# Mutations in a minibinder against a HicB-like antitoxin domain protein

A leucine in one of the target's loops marked this binding site, with side chains from two binder helices gathered around it. The target was a HicB-like antitoxin domain-containing protein from the Terrabacteria group, possibly represented here by a single domain, and the binder was an 82-residue miniprotein. All structures were predicted, and every binding outcome was inferred from them rather than measured.

Target sequence: MRYAIVIEKAPNNYSGYILDVLGCVATGETPEEVKQLLQEAIVMHLEGEEIPPATTFVDYIEFEPEAS

Starting design: SNVRRRLRKSRRFIERQLREGPDESRDSFARALAKSFMRIIKHIRSPAEKRRKVDEAYEELALISREFARLFYRHAIALLNQ

Structure prediction before any mutation:
């Protein structure tokens, strides 16, 4: 089961959150640390609770800027 | 309310991050939480109701740390005014 996450560069670190789960938020020195902390956050969030549905999907699109 | 209950589910993790994380990460942590929160309330049309939801989140976070709740509030209000 997979949850979509956002990771953003902040002025002095990285931050991120799980899109479908309010309050699963983390900061870290690297994107990998943020991802690890988000996994811990969701585990603690689910203790004794139903698994929230993973309804959000993210993807990439290709864009080729034209050279002038 | 639903907002306070959802935040309460993450209370222990938030408390741990505030206790164990570096002080300089607190502002970006609060900003990220404000972004997570704004995603949940973005469909609300009433500005007064949006503000009331922000106030509810502040009250729940203040149970953990008033300083952190104020950081969250500053970011949440800035996002509302965009």
């Amino acid at each position: 089961m997979r949850y979509a996450i956002v990771i953003e560069k902040a002025p002095n670190n990285y931050s991120g959150y799980i899109l479908d789960v309010l309050g699963c938020v983390a900061t870290g020195e690297t994107p990998e640390e943020v991802k690890q902390l988000l996994q811990e956050a969701i585990v603690m969030h689910l203790e004794g609770e139903e698994i929230p549905p993973a309804t959000t999907f993210v993807d990439y699109i290709e864009f080729e800027p034209e050279a002038s | 309310s639903n907002v306070r209950r959802r935040l309460r589910k993450s209370r222990r993790f938030i408390e741990r991050q505030l206790r164990e994380g570096p002080d300089e990460s607190r502002d970006s942590f609060a900003r990220a939480l404000a972004k997570s929160f704004m995603r949940i309330i973005k469909h609300i049309r009433s500005p007064a109701e949006k503000r009331r939801k922000v106030d509810e989140a502040y009250e729940e976070l203040a149970l953990i740390s008033r300083e952190f709740a104020r950081l969250f509030y500053r970011h949440a209000i800035a996002l509302l005014n965009q």

In the starting model, binder helix 1 ran from target L22 and G23 along the target helix bearing L37 to H45. Binder helix 2 crossed the target's strands and also reached the L22 loop. Each variant was made from, and compared with, the baseline, meaning the best design up to that point.

## L33A/R39S

On binder helix 2, L33 rested against target V25, while R39 lay against target L19 and hydrogen-bonded to its backbone and to target T56. The double mutation was predicted to weaken binding and was dropped. The variant could not be placed reliably on the target. Shortening both side chains probably removed useful contacts, but their effects could not be separated.

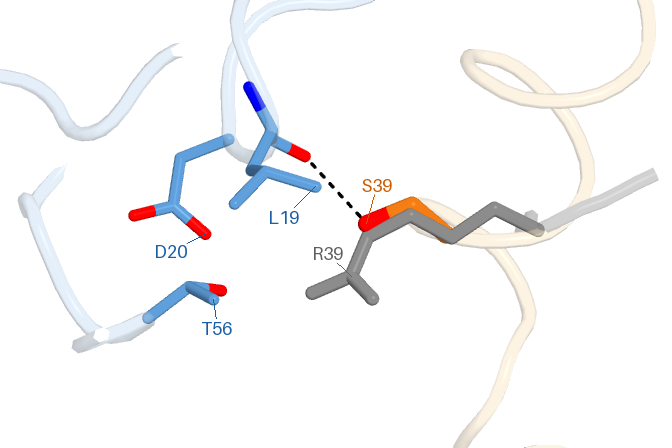
R39S is shown with target L19, D20 and T56, with the old side chain in gray, the new one in orange and target residues in blue. The close-ups each come from a single predicted structure, whose polar contacts are dashed; the text counts only contacts that most of the models share.

## R16K

R16 on binder helix 1 formed a salt bridge with target E40. Lysine left predicted binding essentially unchanged, and arginine was retained. K16 made the same salt bridge, suggesting that either positive side chain could serve.

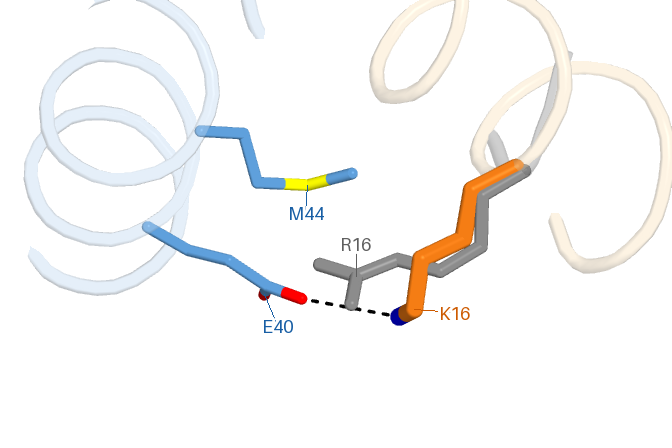
R16K is shown beside target E40 and M44.

## L7A/R31F

L7 on binder helix 1 packed against target L22, whereas R31 on helix 2 had no consistent target contact. This variant was a poorer predicted binder and was set aside. Its position on the target was uncertain. Reduced hydrophobic cover for L22 was a plausible cause, although R31F may also have contributed.

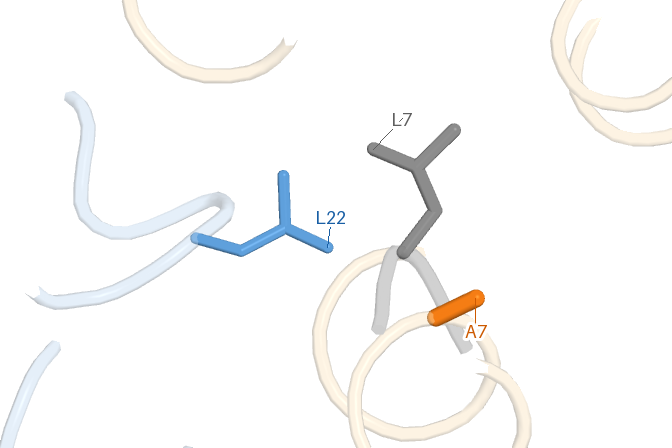
L7A is shown next to target L22.

## R6E

R6, near the start of binder helix 1, also leaned on target L22. With glutamate there, the design was predicted to bind far better and became the baseline. E6 kept the L22 contact and added a hydrogen bond to target H45. Its carboxylate can accept a hydrogen bond from histidine, which probably helped tie this end of the binder to both the target loop and helix.

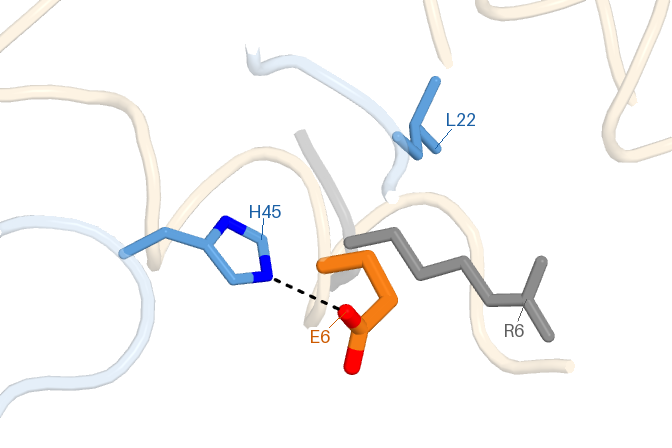
R6E is shown with target L22 and H45.

## S25A/L33A

On binder helix 2, S25 only grazed target N13 and T27, while L33 contacted target G23 and V25 in the current baseline. The modelled interface deteriorated, and neither mutation was kept. A25 remained peripheral, A33 reached V25 but not G23, and binder S36 lost its hydrogen bond to the G23 backbone. Looser packing at position 33 would fit both variants containing L33A, though neither isolated it.

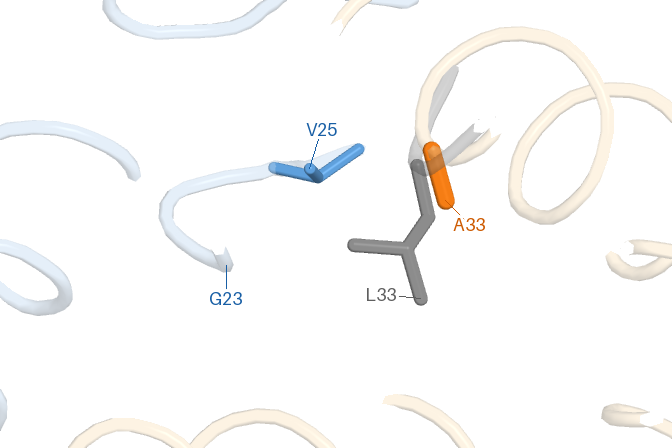
L33A is shown against target G23 and V25.

## S10Y

S10 on binder helix 1 sat against target G23, hydrogen-bonding to its backbone and to target H45. Tyrosine was predicted to impair binding severely, so serine stayed. No dependable arrangement of the complex emerged. The ring was probably too large for a space where a short side chain could reach both partners.

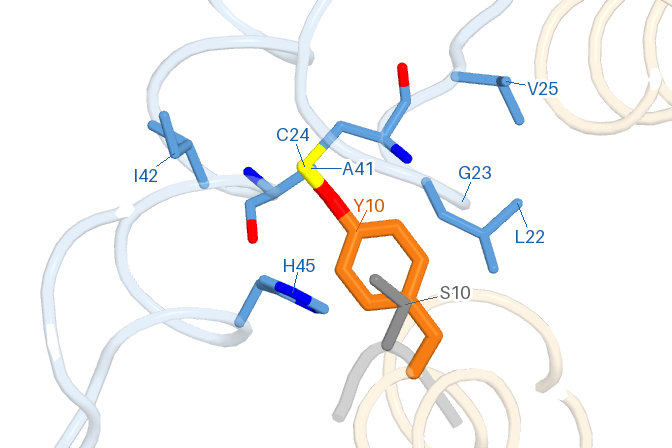
S10Y is shown among target L22, G23, C24, V25, A41, I42 and H45.

## A32I

A32 on binder helix 2 made only slight contact with target S15, G16, Y17 and V25. The isoleucine variant was predicted to bind worse and was discarded. I32 packed against those strand residues, but binder K35 lost contact with target Y17, and binder S36 lost its bond to the target G23 backbone. The added bulk apparently came at the expense of neighbouring interactions.

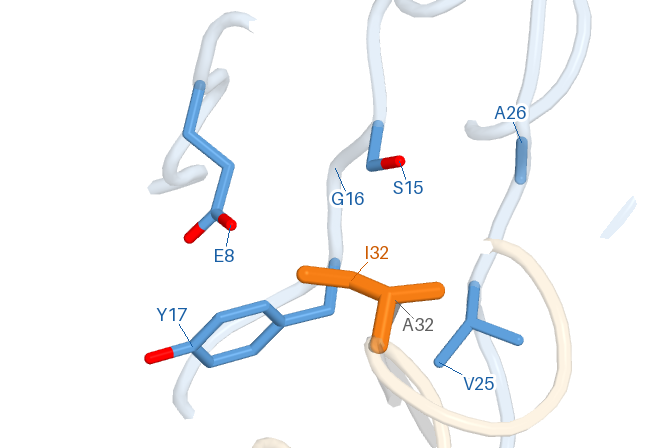
A32I is shown facing target E8, S15, G16, Y17, V25 and A26.

## S28Q

S28 on binder helix 2 hydrogen-bonded to target N13. The glutamine variant was a comparable predicted binder, and the baseline stood. Q28 preserved that bond and reached target S15 and T27, while binder S10 lost its bond to the target G23 backbone. The gains and the loss may have cancelled.

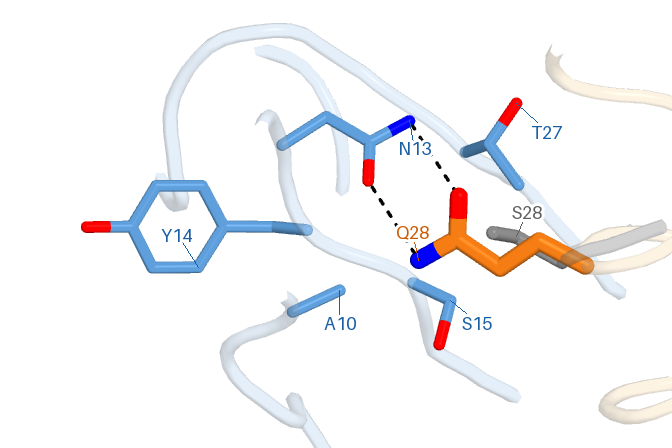
S28Q is shown near target A10, N13, Y14, S15 and T27.

## E6T/L7Y

Binder E6 and L7 both touched target L22, and E6 also hydrogen-bonded to target H45. Together, the mutations were predicted to weaken binding greatly and were rejected. The model was too uncertain to assign contacts. Threonine may have fallen short of H45, tyrosine may have crowded L22, or both.

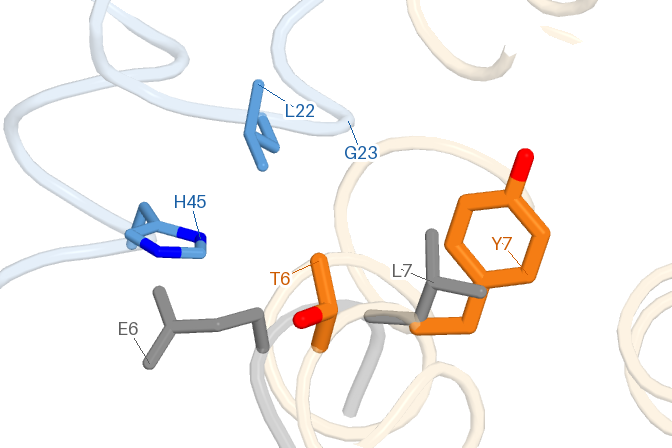
E6T/L7Y is shown with target L22, G23 and H45.

## F29I

F29 on binder helix 2 lay across target strand residues V25, A26 and T27. Isoleucine made little difference to predicted binding and was not adopted. I29 contacted only T27, and binder S28 lost its bond to target N13. However, binder Q17 now touched A26 and hydrogen-bonded to the V25 and T27 backbones, possibly compensating for the missing ring.

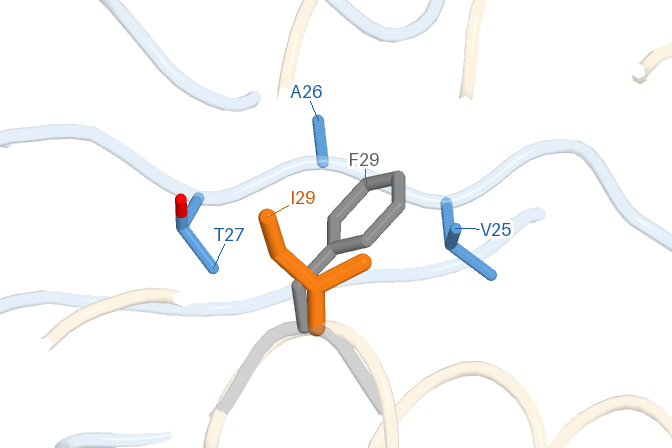
F29I is shown over target V25, A26 and T27.

## R39H/K42R

In the baseline, binder R39 contacted target L19 and hydrogen-bonded to target T56, while K42, in the loop after helix 2, had no stable target partner. The modelled interface improved, and both mutations were carried forward. H39 kept the arginine's interactions and also packed against T56, which R42 just brushed. The compact, polar ring may have fitted this surface more closely, but neither mutation was tested alone.

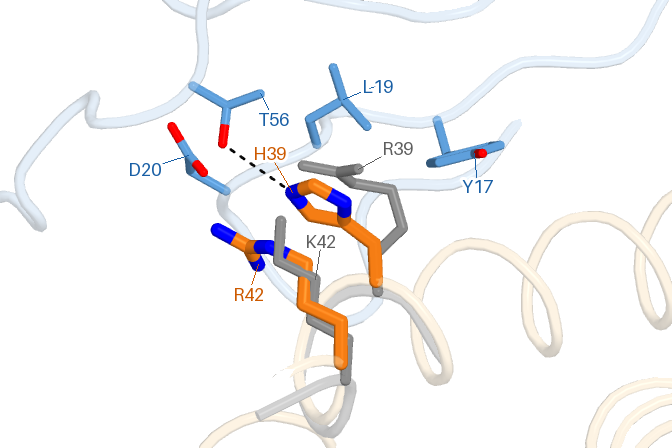
R39H/K42R is shown beside target Y17, L19, D20 and T56.

## K9D/I14H

On binder helix 1, K9 lay against target H45 and E49 and formed a salt bridge with the latter, while I14 scarcely reached target G23. This variant was a much poorer predicted binder and was dropped. It had no well-defined binding orientation. Aspartate could have repelled E49, and histidine could have disturbed hydrophobic packing around position 14.

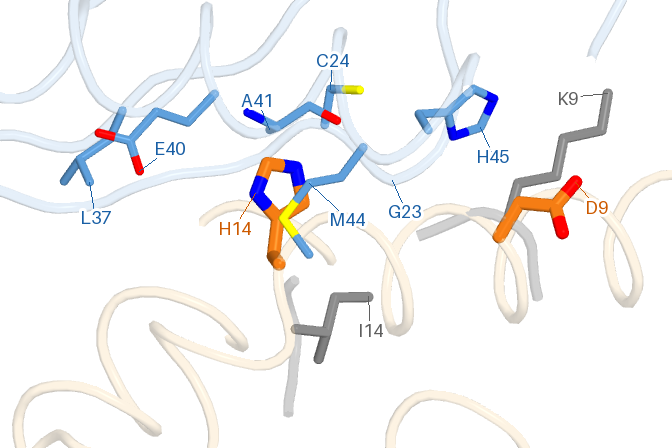
K9D/I14H is overlaid on the baseline's pose, with target G23, C24, L37, E40, A41, M44 and H45.

## A32M/R42Q

Binder A32 lightly touched target S15, G16, Y17 and V25, and binder R42 made marginal contact with target T56. The pair was predicted to impair binding, leaving the baseline in place. M32 packed against the same strand residues and target E8, while Q42 had no persistent contact. Binder L33 gained contact with target G23, and binder H39 bonded to the target L19 backbone. However, binder S28 lost its bond to target N13, and binder K35 its packing against E8. Methionine may have displaced its neighbours, although R42Q could have shared the cost.

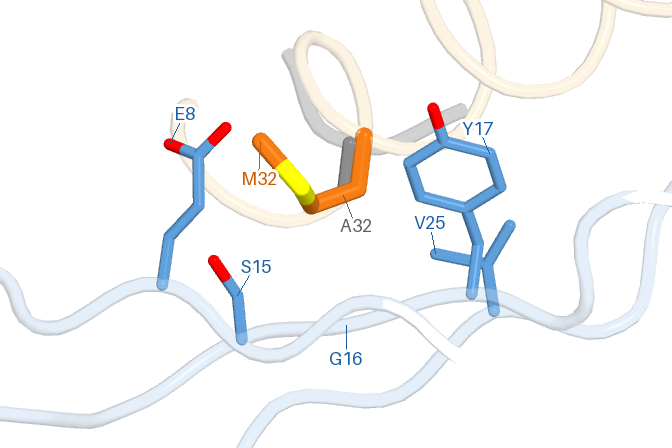
A32M is shown with target E8, S15, G16, Y17 and V25.

## A32L

Binder A32, which skimmed the target strands, was next changed alone to leucine. The modelled interface deteriorated sharply, and alanine was retained. L32 packed against target S15 and V25, and the binder gained contacts with target L22, G23 and T56. On helix 1, however, K9 lost its salt bridge to target E49, S10 its bond to the target G23 backbone, and F13 its contact with target L37. Taken with the isoleucine and methionine variants, this suggested that bulk at position 32 shifted how the binder sat.

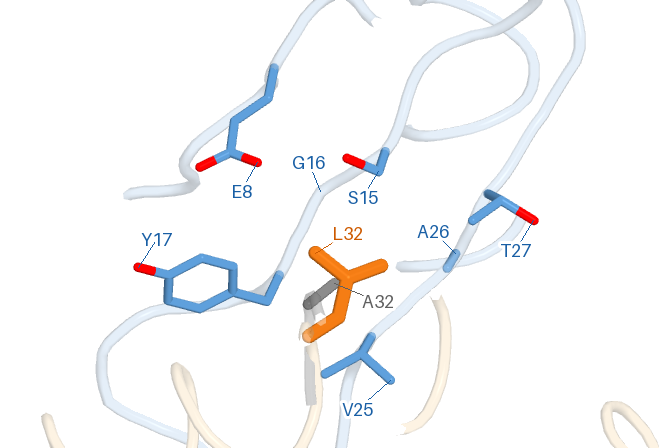
A32L is shown facing target E8, S15, G16, Y17, V25, A26 and T27.

## I40Y

I40, late in binder helix 2, contacted target D20 and L22. Tyrosine was predicted to strengthen binding and joined the baseline. Y40 packed against L22 alone, while binder H39 gained a hydrogen bond to the target L19 backbone. The ring may have seated the helix better against the loop, though the contacts explained the gain only partly.

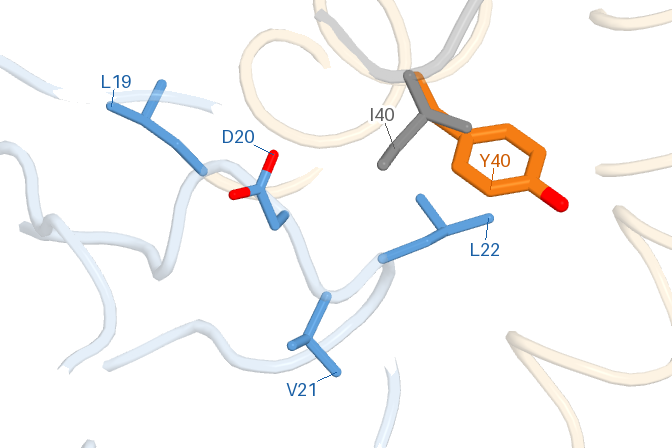
I40Y is shown alongside target L19, D20, V21 and L22.

## F37K

F37 on binder helix 2 rested its ring against target L22. The lysine variant was predicted to bind far worse and was not kept. No trustworthy model of the complex resulted. A charged side chain was probably poorly tolerated in the hydrophobic cluster around L22.

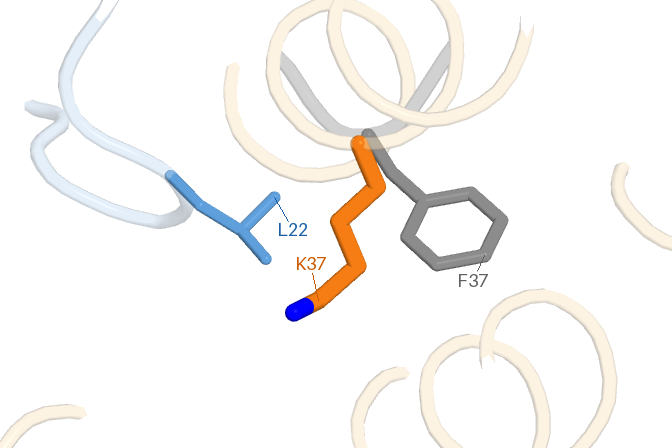
F37K is shown next to target L22.

## R6E/R39H/I40Y/K42R

The best design combined R6E/R39H/I40Y/K42R. It was predicted to bind far better than the starting design, and its interface was modelled with confidence.

Final design: SNVRRELRKSRRFIERQLREGPDESRDSFARALAKSFMHYIRHIRSPAEKRRKVDEAYEELALISREFARLFYRHAIALLNQ

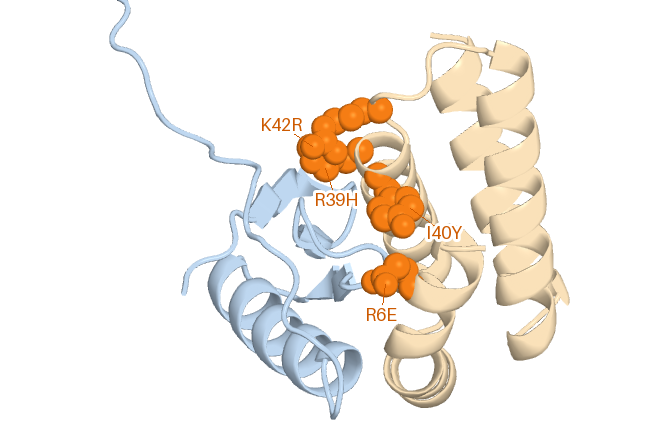
The final complex is shown with the target in pale blue, the binder in pale orange and the side chains that differ from the start as orange spheres.

The predictions favored hydrophobic cover for target L22, supplied by leucine at binder position 7 and aromatic rings at 37 and 40. Around that cluster, they favored glutamate at 6 for target H45 and a small serine at 10 for both H45 and the target G23 backbone. Histidine at 39, introduced together with arginine at 42, engaged target L19 and T56.

Along the target helix, binder F13 provided a broad contact that was never varied, while the positive K9, R12 and R16 paired with target E49, E47 and E40, respectively. Over the strands, the models favored alanine at binder position 32 and probably leucine at 33, with binder K35 and S36 resting on target Y17. Lysine at 16, glutamine at 28 and isoleucine at 29 were tolerated without predicted benefit.

The predictions argued most clearly against bulk at binder positions 10 and 32, even where it added contacts, and against lysine at 37. On the less direct evidence of paired mutations, they also disfavored replacing binder L7 with alanine or tyrosine, trimming positions 33 and 39 to very small side chains, and reversing the charge at position 9.